Side-chain changes in a nanobody modelled against a probable disulfide isomerase

The site posed a problem of mixed chemistry: on a largely helical surface, aliphatic side chains that favor burial lay among glutamates, amides and an arginine, which are costly to strip of water without a polar partner. It belonged to a probable disulfide isomerase from Alphaproteobacteria, and the binder was a 115-residue nanobody (VHH). All structures and outcomes here came from computation, not measurement.

Target sequence: MTILSRRLLLVAAAGASLVLAGCGKGAGPTASAEDMTLGDANAPVKVVEYASVTCSHCAAFNETTFPQFKAKYIDTGKVHYTFKEFLTPPEQVAAAGFLVARCAGKDKYFTVIDALFRSQQEMFQSGDMRGGLLRVAQSAGMTEAQFNACIQDEAALKALNDRVEKAIRQDGISATPTFVVNGKKVKEGDITLAELDAAIAEASK

Starting binder: QLQLVESGGGLVQAGGSMRLSCAASRNIIIVYMGWHRQAPGKQRELVAKIVFSHIYYADSVKGRFTISRDNTKNTVYLQMNSLKVEDTAVYYCAAGVLEGLKLYWGQGTQVTVSS

Structure prediction before any mutation:
């Protein structure tokens, strides 16, 4: 049961594809049809990261560890990586950031996510959250009018809310970043490449 | 600009109850709605929040306080039961909105719990 508030102006949309992707697993969190992924869908190891673009530890992982992890495991076909959206304070900024990443299109999603993480400190220091998000959207080819329409898209907001609620209620996520390898939660908090190496080796046995 | 108006504060004896209200001046997309408090000499702390459809309580108030919302009045409430002297603080309403990507604060309402 989804609890909807008029103030959140969330509208049910796109829920049908989640049902098809999520059914019958039972081994913990995995990718669904609307999740954003990298790497070979048939890779032997599945890694899921729950993260928020306003989370400082998530930004640190993105800057310091993710490039090495991607080169070693994702780009080599060893890992199928799924990014699952989560909200941390300031939550309205995180929500808008994820809407922008999705509006940019599937092929630009991870480029926009990276830009949002790398812009995080400057946005927090300046206090100009809208300006920061707008500049990232424009670098991805959106006009300001497209940006405004994107962050006020009620159907997309409803879909984001549903994904976040699923992460909380079904996947038991309460902190970011959280890492799940082959359905097993292996870390709540910033993870090192050495920790990822160990978790992936264990999952490969 | 969005304005948040708190009401309902005042003096109450320990063990009593009080209900705070926060009315938003416009009906706009609000991602976050919450109550914070600041006791004398302490930092402002979260009390309770609604993020989309998910409700969150600080451990210190769980089971005693209830946050709720009336969408027809653009109003969020904080029902405070079993009040303790340590609940004495200025209580602030906050709203995080997509328009302008801002966090708005009310002016605060004093809650004083006497022994």

Residues were numbered sequentially along each chain, not by an antibody scheme. Each step made one change to the parent, the best binder design up to that point, and was judged against it.

1. The predicted binding outlook for V31K, in CDR1, was strongly negative. Val31 had rested against target Glu91 and Gln92, whereas the lysine found no lasting partner, despite the nearby acid. The binder shifted, bringing its Tyr32 and Leu98 against target Gln92 and taking its Leu101 off target Met129. A long, charged side chain probably could not fit where the compact valine had sat. The parent was kept.

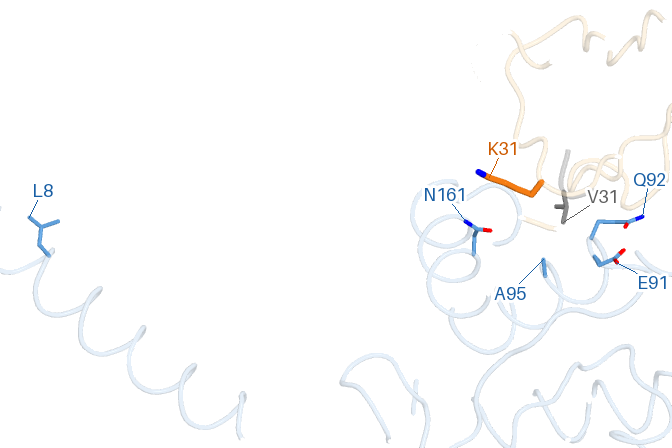
V31K near target Glu91, Gln92 and Ala95, with the old side chain in gray, the new one in orange and target residues in blue. Only one of the repeated predictions is pictured each time, with dashes for its possible hydrogen bonds; the text goes by what most predictions agree on, which may be fewer bonds.

2. The N27Y variant's modelled grip on the target was about as tight as before. Asn27, in CDR1, had made no stable contact; the tyrosine lay against target Glu154 and hydrogen-bonded to it, while binder Tyr32 lost contact with target Glu91. That loss may have offset the gain, or the new bond may have been worth little more than one to water. Asn27 stayed.

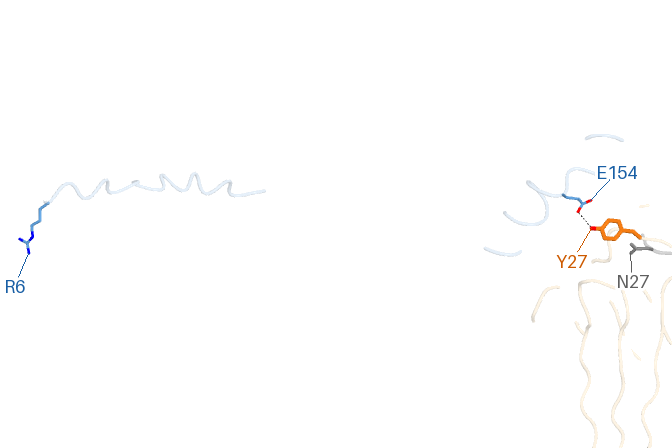
N27Y with target Glu154 and Arg6.

3. Once F52T was made in CDR2, the predicted interaction remained much as in the parent. The phenyl ring had covered target Leu87, Leu157, Leu160 and Asn161, whereas threonine met only Asn161 and Val164. The binder settled differently, and its Val31 replaced its Leu98 against target Leu157. This rearrangement may have made up for the lost ring, which appeared dispensable. The change was not carried forward.

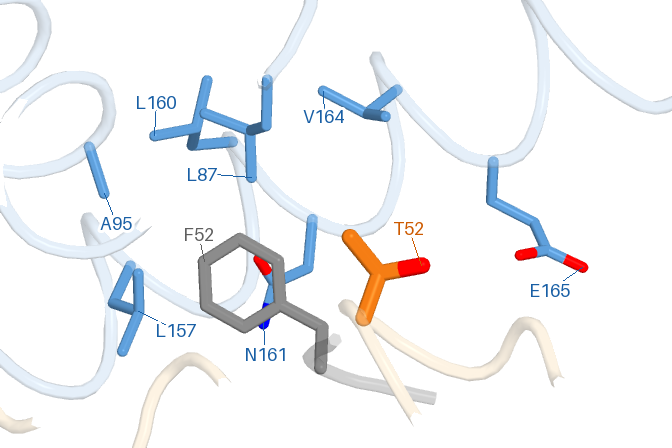
F52T among target Leu87, Leu157, Leu160, Asn161 and Val164.

4. The computed expectation was that L98I, in CDR3, strengthened binding. Leucine had touched target Ala96 and Leu157; isoleucine kept Leu157 and exchanged Ala96 for Ile151 and Gln152. Binder His54 also gained contact with target Glu165. Because the two side chains are isomers of similar hydrophobicity, the benefit probably came from shape, with a branch nearer the backbone fitting this helical surface better. This variant became the parent.

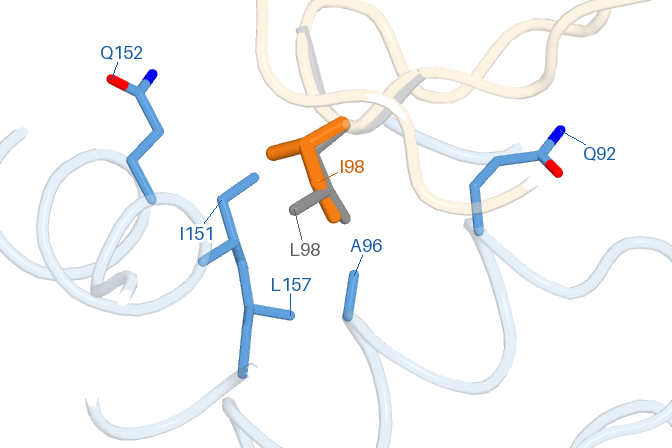
L98I with target Ala96, Ile151, Gln152 and Leu157.

5. L101I, also in CDR3, left predicted binding essentially unchanged. Leu101 had sat against target Val93, Ala96 and Arg130, and isoleucine added Gln92, Leu133, Phe147 and Ile151 to these. However, binder Ile98 moved from target Gln152 and Leu157 to Ala95 and Ala96, and binder His54 left target Glu165. The wider local contact thus seemed to redistribute packing without improving it. Leu101 was retained.

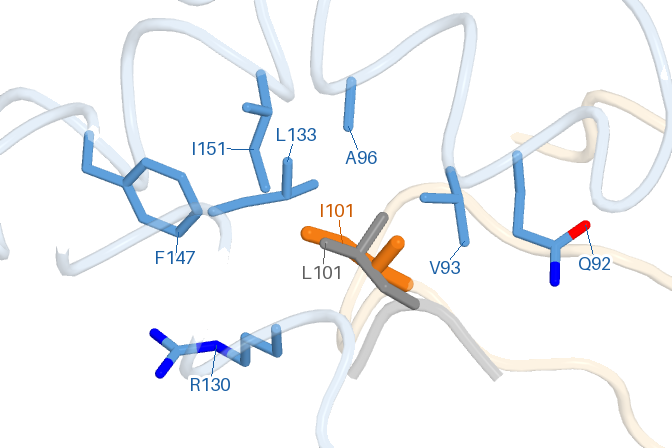
L101I among target Val93, Ala96, Arg130, Leu133, Phe147 and Ile151.

6. Put simply, L101S was predicted to make the binder stick less tightly. Serine touched target Met129 and hydrogen-bonded to the backbone of Met129 and Arg130, but gave up leucine's packing against Val93, Ala96 and Arg130. Binder Ile98 shifted as in the previous step, and binder Lys102 lost its backbone hydrogen bond to target Gln92. Since isoleucine had been tolerated, the position probably needed nonpolar bulk that new hydrogen bonds could not replace. The change was dropped.

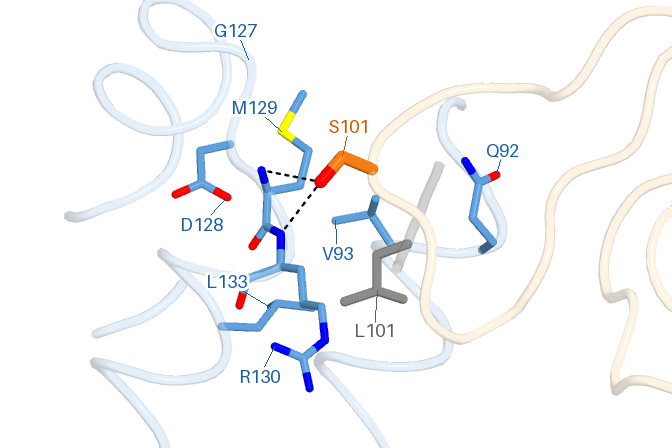
L101S with target Gln92, Val93, Met129, Arg130 and Leu133.

7. For F52L, the modelled binding outlook was positive. In this parent, Phe52 had contacted target Leu87, Ala95, Leu157, Leu160 and Asn161; leucine kept Leu87, Leu157 and Asn161. Binder Ser53 gained a backbone hydrogen bond to target Asn161, although binder Ile29 and Ile98 lost touch with target Leu157. Leucine may have let CDR2 seat better than the rigid ring did, while preserving nonpolar contacts that threonine had surrendered. The change was carried forward.

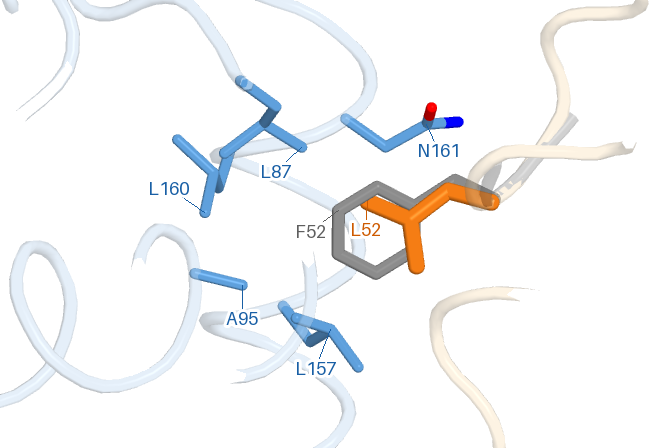
F52L among target Leu87, Ala95, Leu157, Leu160 and Asn161.

8. The Y32M variant's predicted grip was tighter than the parent's. Both tyrosine and methionine at this CDR1 position lay against target Glu91, and nothing changed elsewhere, so the contacts did not explain the gain. A slimmer, flexible side chain may simply have been easier to accommodate. Met32 joined Leu52 and Ile98 in the parent.

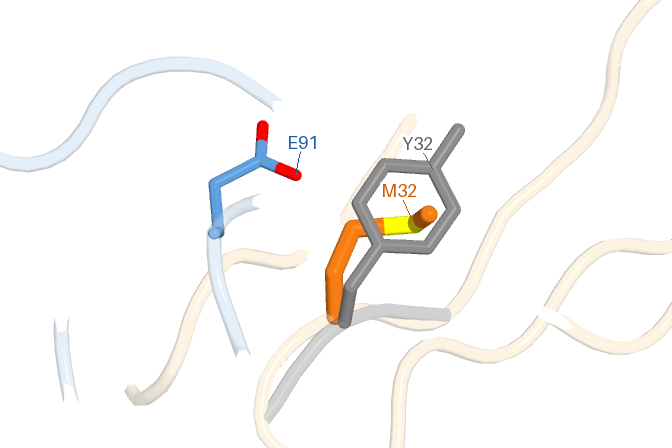
Y32M beside target Glu91.

9. With Y56F made in CDR2, the computed interaction was preserved at about the parent's level. Tyr56 had only grazed target Ile168, and phenylalanine made no persistent contact. The hydroxyl group had no hydrogen-bond partner on the target, which probably explained why its removal mattered so little. Tyr56 stayed.

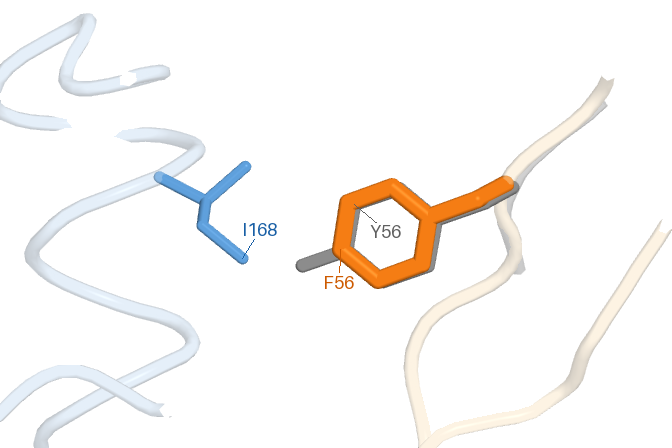
Y56F with target Ile168.

10. L103I, in CDR3, was expected to leave binding about the same. Leucine had brushed target Gln92, and isoleucine made equally faint contact with Pro90 and Gln92. At the rim of the interface, moving a methyl branch presumably buried little additional surface. The parent was unchanged.

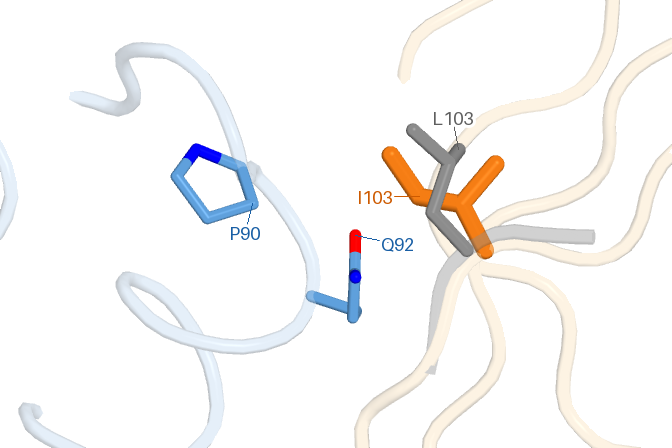
L103I near target Pro90 and Gln92.

11. S53V, in CDR2, weakened predicted binding. Ser53 had hydrogen-bonded to target Asn161 and Glu165, with a further backbone bond to Asn161. Valine lost all of these and merely leaned on Glu165, and a new contact between binder Leu101 and target Val93 did not compensate. The likely cost was replacing a well-paired hydroxyl with hydrocarbon beside an amide and a carboxylate. Ser53 was kept.

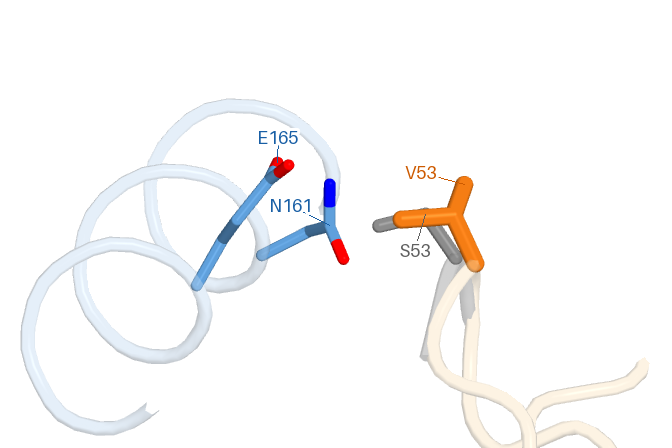
S53V beside target Asn161 and Glu165.

12. In short, the L103E binder was modelled as sticking much as before. Glutamate, like leucine, only skimmed target Gln92. Tolerance of both an acid and isoleucine suggested that this side chain remained largely in solvent, where a charge could stay hydrated. The change was not adopted.

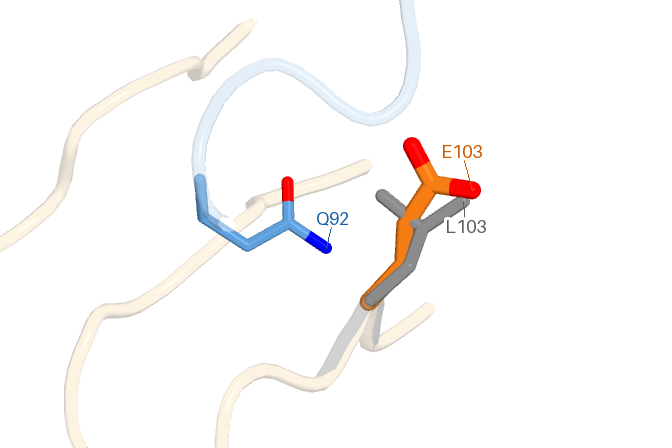
L103E near target Gln92.

13. The computed binding outlook for K102Q, in CDR3, was neutral. Glutamine kept the backbone hydrogen bond that lysine had made to target Gln92. Such a bond need not depend on the side chain, and the positive charge appeared to contribute little. Lys102 remained.

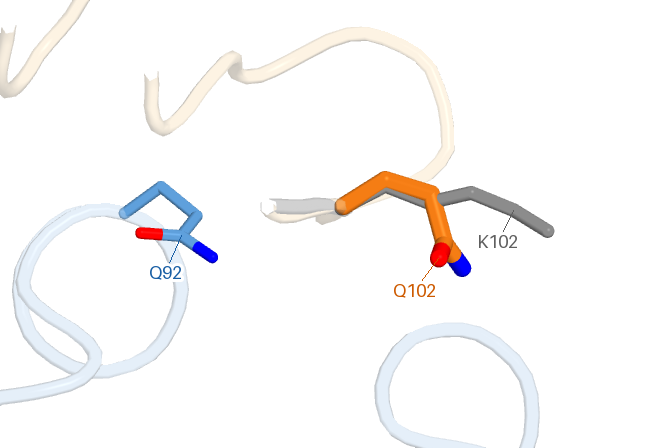
K102Q with target Gln92.

14. The G100D variant's hold on the target was predicted to be neither clearly tighter nor looser. Like glycine, aspartate at this CDR3 position made only glancing contact with target Arg130, and no salt bridge formed. Binder Ile98, Glu99 and Leu101 gained contacts with target Ala96, Gln152 and Val93, respectively, without evident benefit. Placing opposite charges near each other was apparently not enough, and Gly100 was retained.

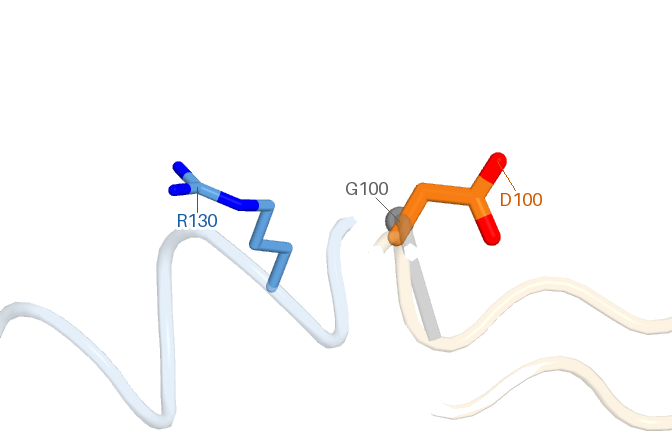
G100D near target Arg130.

15. After H54S was made in CDR2, the modelled interaction stayed comparable to the parent's. Histidine had lain against target Glu165 and Ile168; serine instead formed side-chain and backbone hydrogen bonds with Glu165. Packing seemed to have been traded for polar bonding of similar value. His54 was kept.

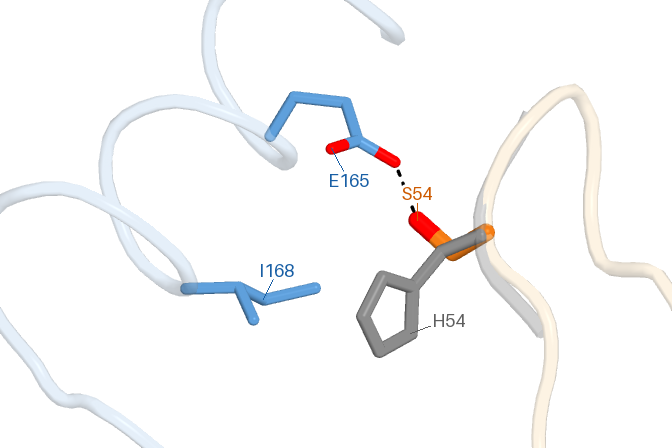
H54S with target Glu165 and Ile168.

16. G100Y had no appreciable effect on predicted binding. Despite its size, tyrosine engaged target Arg130 as marginally as glycine had. Binder Ile98 gained target Ala95 and Ala96, and binder Glu99 gained target Gln152. Together with the aspartate result, this suggested that position 100 had room for a side chain but little for one to hold. The parent stood.

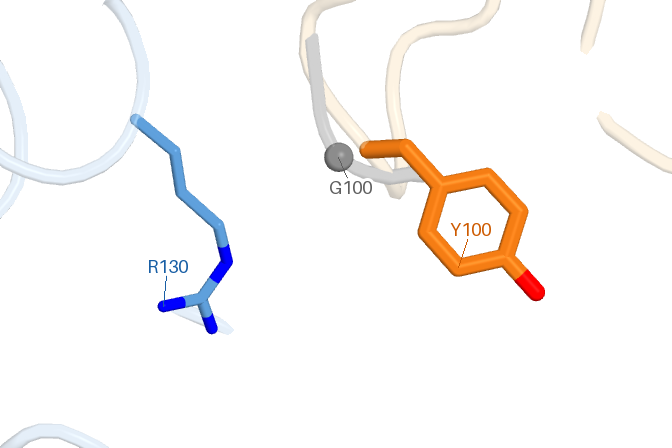
G100Y near target Arg130.

The best design was the variant from step 8, which carried Y32M, F52L and L98I. Its predicted binding ranked far above that of the starting binder, and its interface was modelled with confidence.

Final binder: QLQLVESGGGLVQAGGSMRLSCAASRNIIIVMMGWHRQAPGKQRELVAKIVLSHIYYADSVKGRFTISRDNTKNTVYLQMNSLKVEDTAVYYCAAGVIEGLKLYWGQGTQVTVSS

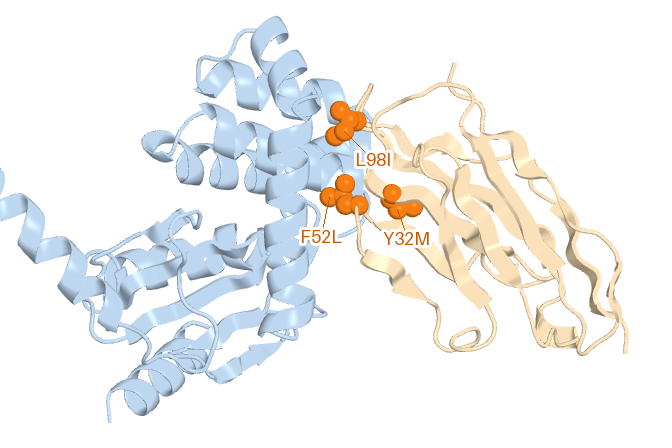
The whole final complex, with the target in pale blue, the binder in pale orange and the side chains that differ from the start as orange spheres.

Overall, the predictions favored aliphatic side chains of suitable shape across all three CDRs. In CDR3, these were Ile98 against target Ile151, and Leu101 against target Ala96, Met129, Arg130 and Leu133, with isoleucine an acceptable substitute at 101. In CDR2, Leu52 against target Leu157 and Asn161 was preferred to phenylalanine, which threonine had only matched. In CDR1, the models favored compact Val31 against target Glu91, Gln92 and Ala95, and methionine over tyrosine at position 32.

The clearest polar preference was for binder Ser53, hydrogen-bonded to target Asn161 and Glu165. The final model also held a backbone bond from binder Lys102 to target Gln92 and a salt bridge from binder Lys49 to target Glu91, although Lys49 was never varied. Binder positions 27, 54, 56, 100, 102 and 103 accepted the changes tried without benefit, and added contacts alone were a poor guide to improvement. The predictions argued against a long, charged side chain at 31 above all, and also against a small polar one at 101 or a nonpolar replacement for the hydroxyl at 53.